Reading a nanobody interface on a four-helix bundle, one substitution at a time

The target is a four-helix bundle copper-binding protein from Chlamydiia, and the sequence used here may be one domain of it. The binder is a nanobody, a single antibody domain that reaches its target mainly through three loops, CDR1, CDR2 and CDR3. Both chains are numbered sequentially from the first residue shown.

Target sequence: MHQMMECMSICAACAKKCMDEGQKKTAALCAECADVCALAIKSASCQSEFQHQIMDLCAQVCQRCADECSKMQADHCKECAEACRRCAESCSTTHSMS

The binder sits on helical surface. One part of the site includes Gln3, Arg85, Arg86, Glu89 and Ser90; another includes His52, Asp56, Ala59, Gln60 and Gln63; a third runs from Ser92 through Thr93, His95 and Ser96 to Met97. Acidic, basic and nonpolar side chains therefore lie close together, and a binder residue has to suit its own neighbors.

Starting binder sequence: EVQLLESGGGLVQAGDSLRLSCAASGRTDSILVMGWFRQAPGKEREFVAAITWRTGNTYYADSVKGRFTISRDNAKNTVYLQMNSLKPEDTAIYYCAAIVIARRRKLPEPDNYDYWGQGTQVTVSS

Backbone model:
Amino acid sequence: MHQMMECMSICAACAKKCMDEGQKKTAALCAECADVCALAIKSASCQSEFQHQIMDLCAQVCQRCADECSKMQADHCKECAEACRRCAESCSTTHSMS
Amino acid sequence: EVQLLESGGGLVQAGDSLRLSCAASGRTDSILVMGWFRQAPGKEREFVAAITWRTGNTYYADSVKGRFTISRDNAKNTVYLQMNSLKPEDTAIYYCAAIVIARRRKLPEPDNYDYWGQGTQVTVSS
């Protein structure tokens, strides 16, 4: 939950900054990542029957966003990449005994 | 690509301690989870411990809880397994493993790990 909230906030800010800089592809990916994180937070909070599939999607989108932001030199992209990797890590981990 | 290299294995007496190391190299920025597994002769590979690379959350098999500690040094891209109060039943080849593909999966399942080290032998005599 905490990593998803952090990632949502940082990706939204990074999307705005990337758009202002003319980096439209990066901005779109960051915005989409923020939206998926928001959905994952909502689905976990309401215990949606789809929460695990949404978390799985969130892990994949966050990893993709982190990979793309890691190619950029701007500080906000580096911050976004790290937040996305923490979020992907959190979404990929299950505590279940089986 | 990620490469993993274990070290620190050896022959010890029951009650002794050992510390295993696993150094990661290559695309280490892609690592999400590092884990330790072990395989005794004639048995299947068994989960020992895992740590989330960036958030530092730890997970242990029941058989090693309280005796083993997993830790990480991200600056050295290295994970450690401190093994205390060793028993003859801990004798096995210990493997370091890494998850890099972000999918929602169970940590104790060896098939979910994308990269593996070659293993280091730990032998605990009575």
């Amino acid at each position: 939950m905490h990593q998803m909230m952090e990632c949502m906030s940082i990706c939204a800010a990074c999307a705005k900054k990337c758009m202002d800089e003319g980096q439209k592809k990066t901005a779109a990916l960051c915005a989409e990542c923020a939206d998926v994180c928001a959905l994952a937070i909502k689905s976990a909070s309401c215990q949606s029957e789809f929460q695990h599939q949404i978390m799985d999607l969130c892990a994949q989108v966050c990893q993709r966003c982190a990979d793309e932001c890691s190619k950029m030199q701007a500080d906000h992209c580096k911050e976004c990449a790290e937040a996305c990797r923490r979020c992907a890590e959190s979404c990929s981990t299950t505590h279940s005994m089986s | 690509e990620v490469q993993l290299l274990e070290s620190g294995g050896g022959l010890v007496q029951a009650g002794d301690s050992l510390r295993l190391s696993c150094a990661a190299s290559g695309r280490t920025d892609s690592i999400l989870v590092m884990g330790w597994f072990r395989q005794a002769p004639g048995k299947e590979r068994e989960f020992v411990a895992a740590i989330t690379w960036r958030t530092g959350n730890t997970y242990y098999a029941d058989s090693v809880k309280g005796r083993f500690t997993i830790s990480r040094d991200n600056a050295k891209n290295t994970v450690y397994l401190q093994m205390n109060s060793l028993k003859p039943e801990d004798t096995a080849i210990y493997y370091c493993a890494a998850i890099v593909i972000a999918r929602r999966r169970k940590l104790p399942e060896p098939d979910n790990y994308d990269y593996w080290g070659q293993g280091t032998q730990v032998t605990v005599s009575s």

Every structure and every binding outcome below is computed, and none has been measured. At each step, one or more substitutions are made in the best design so far, called the baseline. Try to answer each question before reading on.

1. In the baseline, binder Asp29 in CDR1 forms a salt bridge with target Arg85. Tyr59 in CDR2 hydrogen-bonds to His95 and packs against it, while Ile101 in CDR3 only grazes Gln63. Does the Asp29Arg, Tyr59Trp, Ile101Leu variant lose or gain affinity relative to the baseline? The prediction is neither gain nor loss, and the baseline stays. Arg29 now sits near Arg85, a like charge, but Trp59 keeps both contacts with His95 and Leu101 still grazes Gln63. Elsewhere, binder Arg54 gains a salt bridge with Glu89, which may offset the one lost at position 29.

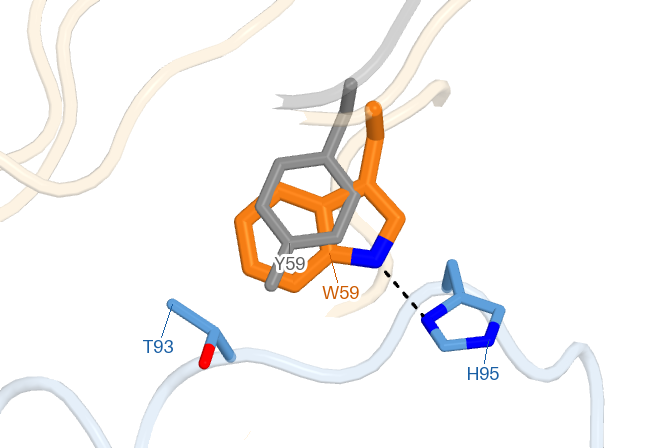
Close-up of Tyr59Trp beside target residues Thr93 and His95, with the old side chain in gray, the new one in orange and the target's residues in blue. In every panel, a dashed line is a polar contact in that particular model; the discussion ignores those that don't recur across predictions.

2. Arg54, in CDR2, forms a salt bridge with target Glu82, packs on Arg85 and Arg86 despite the like charge of Arg85, and makes a backbone hydrogen bond to Glu89. Would Arg54Phe, together with Ile101Leu, hurt how this binder sticks to the target? Yes, it is predicted to hurt, and the baseline is kept. Phe54 still packs on Arg85 and Arg86, adds Glu89, and keeps the backbone bond. What it cannot do is pair with Glu82, since it carries no charge, and that is a likely part of the cost. Binder Arg104 also loses a hydrogen bond to the backbone of Thr93.

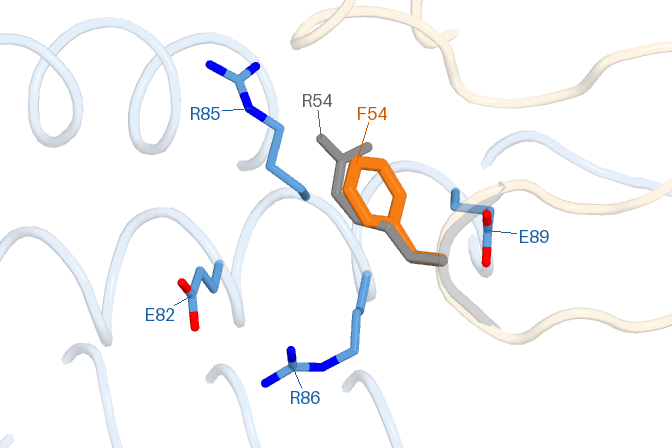
Close-up of Arg54Phe with target residues Glu82, Arg85, Arg86 and Glu89.

3. Tyr59 still holds His95 by a hydrogen bond and packing. In CDR3, the Arg104 side chain hydrogen-bonds to His52 and to the backbone of Cys91 and Thr93, and packs on His52, Met55 and Asp56; its own backbone bonds to Asp56. What would you expect if Tyr59Met and Arg104Tyr were applied together? Expect stronger binding, probably; this variant becomes the baseline. Met59 now packs on target Met97. Tyr104 hydrogen-bonds to His52 and His95, packs more widely, and keeps the backbone bond to Asp56. Leu107 also gains a backbone bond to Ser96, although Arg105 loses one with Ser92. Pairing nonpolar Met59 with nonpolar Met97 plausibly helps, but the two substitutions cannot be separated.

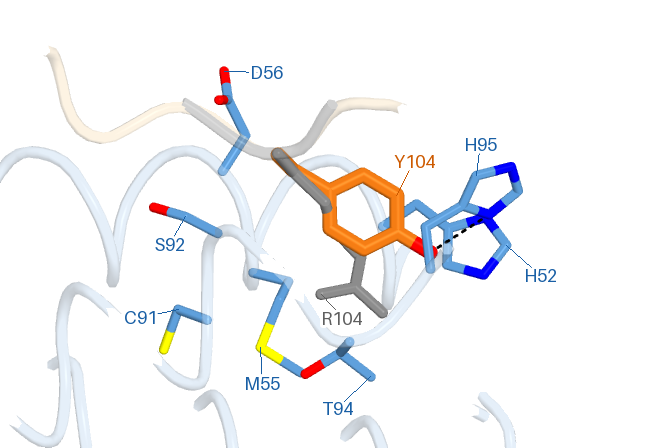
Close-up of Arg104Tyr with target residues His52, Met55, Asp56, Cys91, Ser92, Thr94 and His95.

4. Met34, in CDR1, has no steady contact with the target. Thr55, in CDR2, hydrogen-bonds to Glu89 through both its side chain and its backbone. Does the Met34Ile, Thr55Leu variant bind the target less or more avidly than the baseline? More avidly, according to the prediction, and it takes over as the baseline. Leu55 gives up the side-chain hydrogen bond but keeps the backbone one, and it packs on Gln3, Arg86, Glu89 and Ser90. Thr52 gains a hydrogen bond to Glu89. The likely reason is that a larger nonpolar side chain covers more of this surface. Ile34 still touches nothing steadily, so its share is unclear.

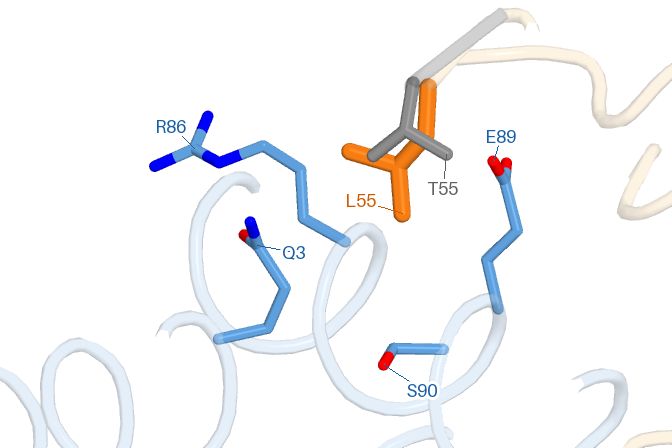
Close-up of Thr55Leu with target residues Gln3, Arg86, Glu89 and Ser90.

5. Three CDR3 positions change in this step. Val100 makes a backbone hydrogen bond to Gln63; Ala102 makes another and packs on Ala59 and Gln63; Lys106 packs on His95. Where does the Val100Asn, Ala102Asn, Lys106Ser variant stand relative to the baseline? Far behind it, by prediction, so the baseline is unchanged. The model does not settle on a reliable placement, which leaves no new contacts to read. One plausible cause is Asn102, which is bulkier and more polar than the alanine that sat against Ala59, but the other two substitutions may share the blame.

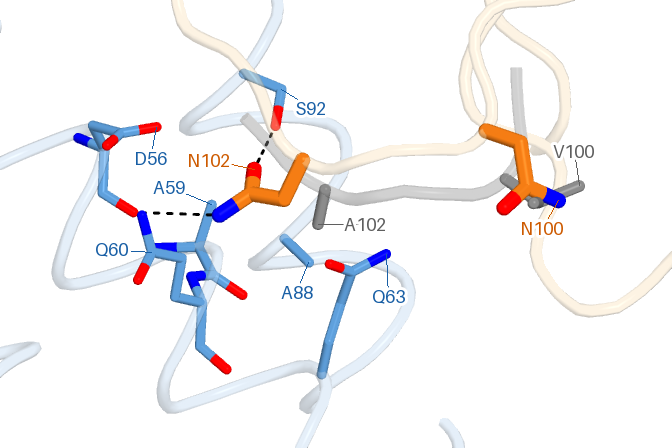
Close-up of Ala102Asn and Val100Asn with target residues Asp56, Ala59, Gln60, Gln63, Ala88 and Ser92.

6. Asp29 pairs with Arg85, and Ile31, also in CDR1, just brushes Glu89. In CDR3, Leu107 packs on Thr93, Ser96 and Met97 and makes a backbone hydrogen bond to Ser96. Does the Asp29Ile, Ile31Gln, Leu107Glu variant lose or gain affinity against the baseline? It is predicted to lose a great deal, and it is dropped. Its computed pose is too uncertain to assign contacts. Glu107 would put a charge where a nonpolar side chain had been covering Met97, a likely problem, though the CDR1 substitutions could also contribute.

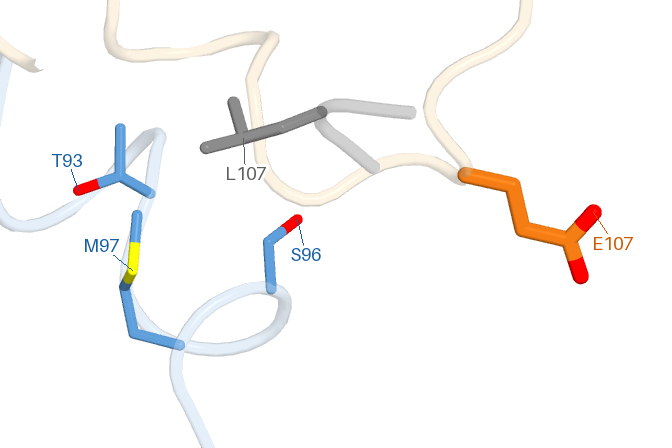
Close-up of Leu107Glu, with the variant laid onto the earlier design's pose, and target residues Thr93, Ser96 and Met97.

7. Asn57 and Met59, both in CDR2, pack on target Met97. Would Asn57Tyr with Met59Phe hurt how this binder holds the target? Yes, the prediction is weaker binding, and the baseline remains. Phe59 still packs on Met97, but Tyr57 finds no steady contact. Binder Phe47 moves onto Met97, and Lys106 gains packing and a hydrogen bond at Ser98, yet these gains do not rescue the design. The larger Tyr57 may fit poorly where Asn57 had room, though Phe59 cannot be excluded as a cause.

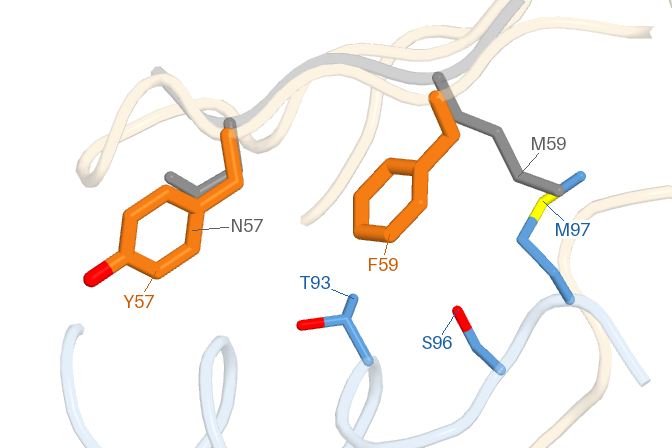
Close-up of Met59Phe and Asn57Tyr with target residues Thr93, Ser96 and Met97.

8. Arg54 pairs with Glu82, packs on Arg85, Arg86 and Glu89, and bonds to Glu89 through its backbone. Tyr104 hydrogen-bonds to His52, packs on His52, Met55, Asp56 and His95, and has a backbone bond to Asp56. What would you expect if Arg54Met and Tyr104Gly were made together? Expect much weaker binding, likely; the baseline stands. No dependable arrangement emerges from the modelling. Glycine has no side chain with which to cover the ground Tyr104 held, which probably matters, but the loss of charge at position 54 is tested in the same step.

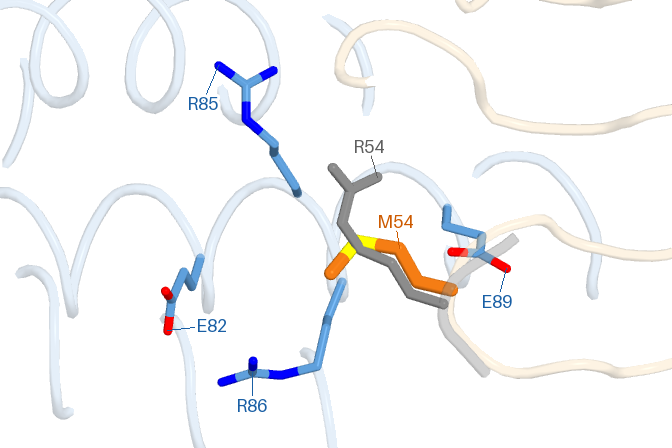
Close-up of Arg54Met with target residues Glu82, Arg85, Arg86 and Glu89.

9. The next pair lies side by side in CDR3. Arg105 makes a backbone hydrogen bond to Ser96, and Lys106 packs on His95. Does the Arg105Asp, Lys106Arg variant bind less or more avidly than the baseline? Far less avidly, the prediction says, so nothing is carried forward. Again the complex cannot be placed with confidence. Lys106Arg keeps a positive charge while Arg105Asp reverses one, which makes the second the more drastic change. Even so, the listed contact of Arg105 comes from its backbone, so the contacts do not explain the size of the drop.

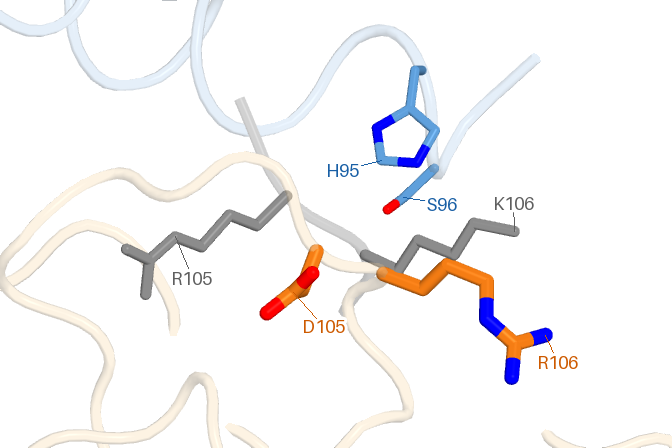
Close-up of Lys106Arg and Arg105Asp, with the variant laid onto the earlier design's pose, and target residues His95 and Ser96.

10. Leu55 packs on Gln3, Arg86, Glu89 and Ser90 and has its backbone bond to Glu89. Ala102 packs on Ala59 and Gln63 and bonds to Gln63 through its backbone. Leu107 covers Thr93, Ser96 and Met97, with a backbone bond to Ser96. Where does the Leu55Glu, Ala102Ser, Leu107Ile variant stand against the baseline? Well behind, by prediction, and it is set aside. Glu55 hydrogen-bonds to Gln3 but lies close to Glu89. Ser102 exchanges its old contacts for Asp56 and Ser92, and Ile107 keeps only Ser96 and Met97. Arg103 loses its salt bridge with Asp56, while Arg27 gains one with Asp67. Repulsion between Glu55 and Glu89 is a likely contributor, but not an isolated one.

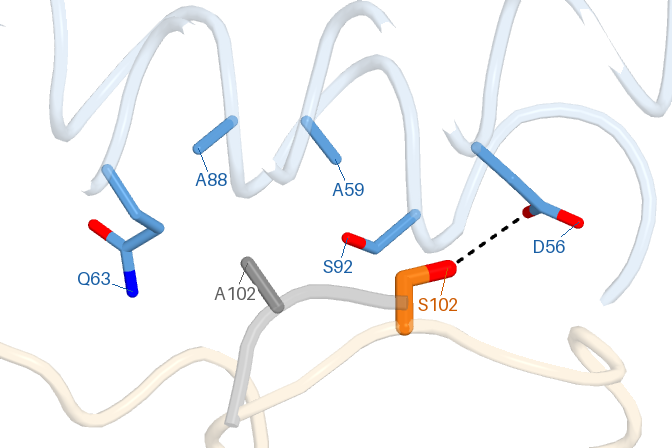
Close-up of Ala102Ser with target residues Asp56, Ala59, Gln63, Ala88 and Ser92.

11. Arg54 and Leu107 hold the contacts already described, and Thr58, in CDR2, only skims Met97. Does the Arg54Lys, Thr58Leu, Leu107Ser variant lose or gain affinity relative to the baseline? A loss is predicted, and the baseline continues. Lys54 keeps the backbone bond and packing at Glu89 but no longer reaches Glu82, Arg85 or Arg86. Leu58 has no steady contact, and Ser107 merely brushes Thr94. The salt bridge between Asp29 and Arg85 also disappears. Serine is probably too small and polar to replace the nonpolar cover of Leu107, while the retreat at position 54 may add to the loss.

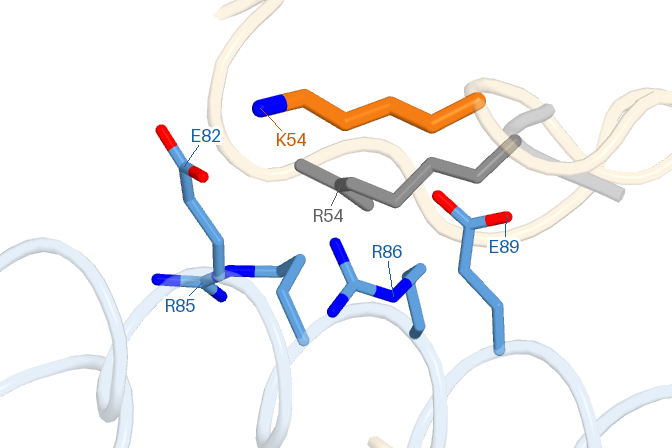
Close-up of Arg54Lys with target residues Glu82, Arg85, Arg86 and Glu89.

12. Arg103, in CDR3, forms a salt bridge with Asp56, packs on Asp56 and Gln60, and makes a backbone bond to Ser92. Lys106 packs on His95, and Leu107 covers Thr93, Ser96 and Met97. Would Arg103Pro, Lys106Ile and Leu107Gly together hurt binding? Yes, badly, according to the prediction, and the baseline is retained. The modelled complex is not trustworthy enough to describe contact by contact. Gly107 offers no side chain to cover Met97, which is one likely weakness among three simultaneous changes.

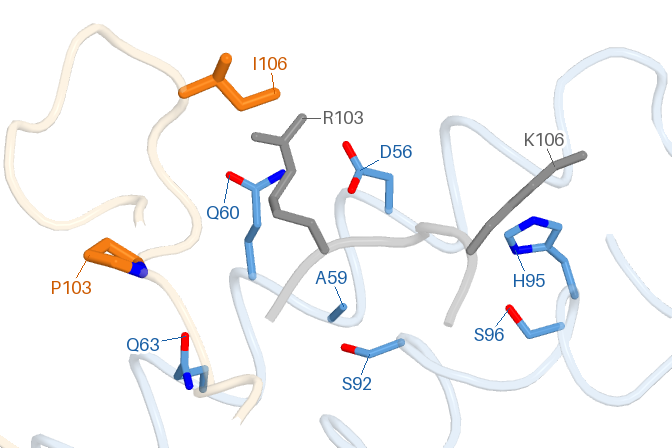
Close-up of Arg103Pro and Lys106Ile, with the variant laid onto the earlier design's pose, and target residues Asp56, Ala59, Gln60, Gln63, Ser92, His95 and Ser96.

13. Arg103 keeps its links to Asp56, Gln60 and Ser92, and Arg105 its backbone bond to Ser96. What would you expect if Arg103Trp and Arg105Tyr were introduced together? Expect binding to be much weaker, likely; neither substitution is kept. The prediction offers no firm pose. Two positive charges give way to neutral aromatic rings near acidic Asp56, a plausible handicap, but the step cannot show which position matters more.

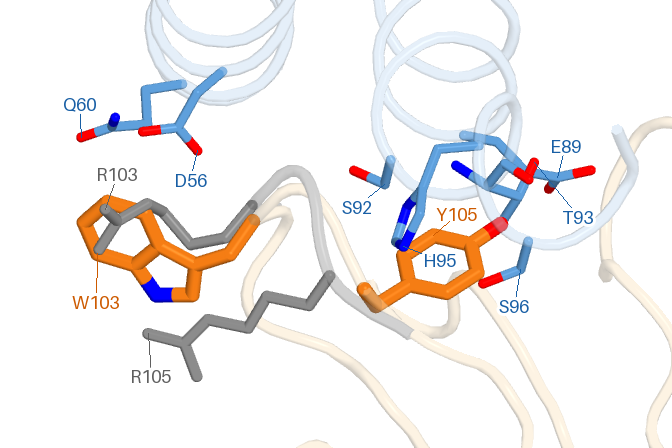
Close-up of Arg103Trp and Arg105Tyr, with the variant laid onto the earlier design's pose, and target residues Asp56, Gln60, Glu89, Ser92, Thr93, His95 and Ser96.

14. Thr58 skims Met97, Val100 bonds to Gln63 through its backbone, and Tyr104 hydrogen-bonds to His52 while packing on His52, Met55, Asp56 and His95. Does the Thr58Pro, Val100Ile, Tyr104Leu variant bind less or more avidly than the baseline? About equally avidly, by prediction, so the baseline does not change. Pro58 skims Met97 as before, and Ile100 keeps its backbone bond. Leu104 loses the hydrogen bond to His52 and the contact with Met55, but still packs on His52, Asp56 and His95 and keeps the backbone bond to Asp56. That remaining packing may be enough to hold the balance.

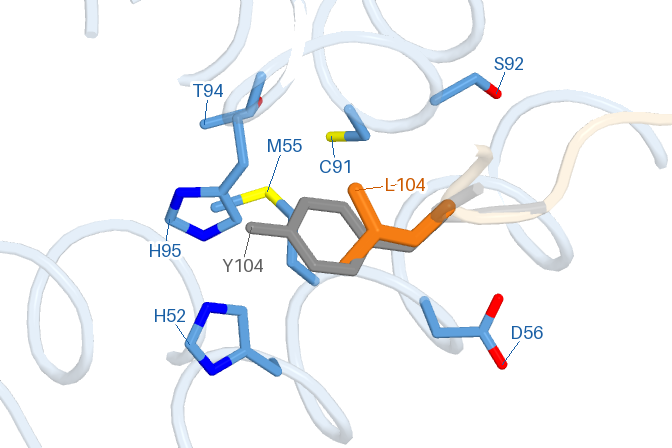
Close-up of Tyr104Leu with target residues His52, Met55, Asp56, Cys91, Ser92, Thr94 and His95.

15. Thr58 has only its slight touch on Met97, whereas Ala102 packs on Ala59 and Gln63 and bonds to Gln63 through its backbone. Where does the Thr58Val, Ala102Asp variant stand relative to the baseline? Far behind, the prediction suggests, and it goes no further. No convincing pose is found. Asp102 brings both charge and extra size to a spot where a small nonpolar side chain met Ala59, and this is the likelier source of trouble, though Val58 changes in the same step.

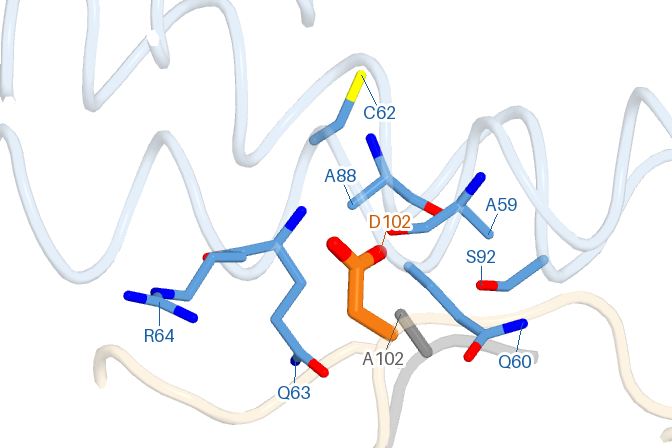
Close-up of Ala102Asp, with the variant laid onto the earlier design's pose, and target residues Ala59, Gln60, Cys62, Gln63, Arg64, Ala88 and Ser92.

16. Trp53, in CDR2, barely meets Glu89, while Leu107 still covers Thr93, Ser96 and Met97 and bonds to Ser96. Does the Trp53Pro, Leu107Arg variant lose or gain affinity relative to the baseline? It is predicted to lose affinity, and the baseline holds. Pro53 packs on Glu89, Leu32 reaches Ala88 and Lys106 reaches His52, but Arg107 has only a faint contact with Thr94. A charged side chain is a poor substitute for leucine's nonpolar cover, which probably outweighs the small gains.

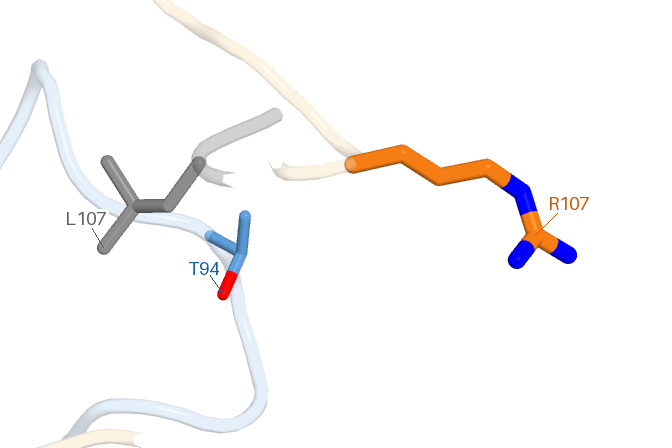
Close-up of Leu107Arg, with the old binder laid onto the new pose, and target residue Thr94.

17. Ile101 grazes Gln63, Asn112 has no steady contact, and Tyr104 keeps its hydrogen bond to His52, its packing and its backbone bond to Asp56. Would Ile101Arg, Tyr104Arg and Asn112His hurt how this binder sticks to the target? No, together they should help, and the variant becomes the baseline. Arg104, the residue the starting design had here, hydrogen-bonds to His95, packs on it, and keeps the backbone bond to Asp56. Arg105 regains its backbone bond with Ser92, but Arg103 loses its salt bridge with Asp56. Arg101 still only grazes Gln63, and His112 touches nothing steadily. A positive charge near Asp56 may favor Arg104, but the contacts do not fully explain the gain.

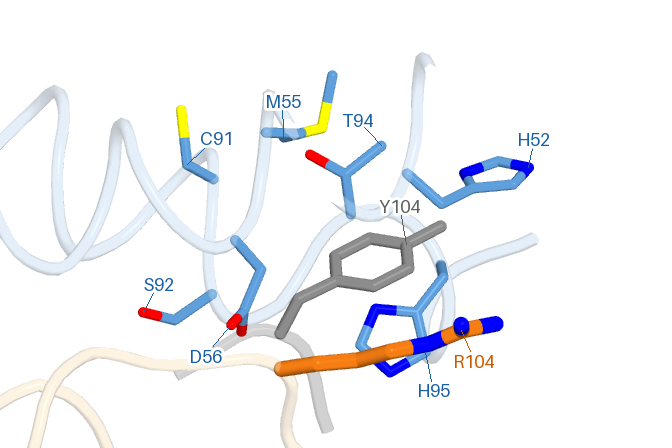
Close-up of Tyr104Arg with target residues His52, Met55, Asp56, Cys91, Ser92, Thr94 and His95.

The last variant is the overall best, and it is predicted to bind far better than the starting design. It differs from the start by Met34Ile, Thr55Leu, Tyr59Met, Ile101Arg and Asn112His.

Final binder sequence: EVQLLESGGGLVQAGDSLRLSCAASGRTDSILVIGWFRQAPGKEREFVAAITWRLGNTMYADSVKGRFTISRDNAKNTVYLQMNSLKPEDTAIYYCAAIVRARRRKLPEPDHYDYWGQGTQVTVSS

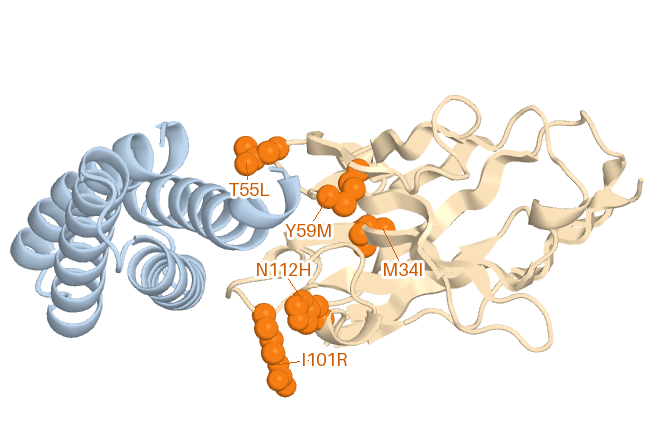
The whole final complex, with the target in pale blue, the binder in pale orange, and the side chains that differ from the start as orange spheres.

What does this target want from a binder? Every step changed at least two residues, so these lessons are what the predictions favor, not proven effects of single positions.

Around Glu89, the predictions favor a nonpolar side chain at position 55: Leu55 packs there and keeps its backbone bond, whereas Glu55 brings a like charge. Arginine looks best at position 54, since designs with Phe, Met or Lys all fared worse. Its salt bridge with Glu82 is absent from the final model, however, so that contact alone cannot be the reason. Position 29 seems forgiving, because a design with Arg29 held level.

Around Met97, the predictions favor Asn57 with Met59, and above all leucine at position 107. Designs with Glu, Ser, Gly or Arg there all did worse, as did one with Ile, though always alongside other substitutions. Avoid charged, polar or missing side chains at this spot.

Along Ala59 and Gln63, position 102 calls for something small and nonpolar. Designs with Asn, Ser or Asp all fell far behind. Position 100 works through its backbone, and Ile100 appeared in a design that held level.

Near Asp56 and His95, position 104 is adaptable: Arg, Tyr and Leu all appear in designs that held level or improved, while the one with Gly did much worse. Keep Arg103 and Arg105, since no design that replaced either did well. Lys106 is also safest left alone, although its own role was never isolated.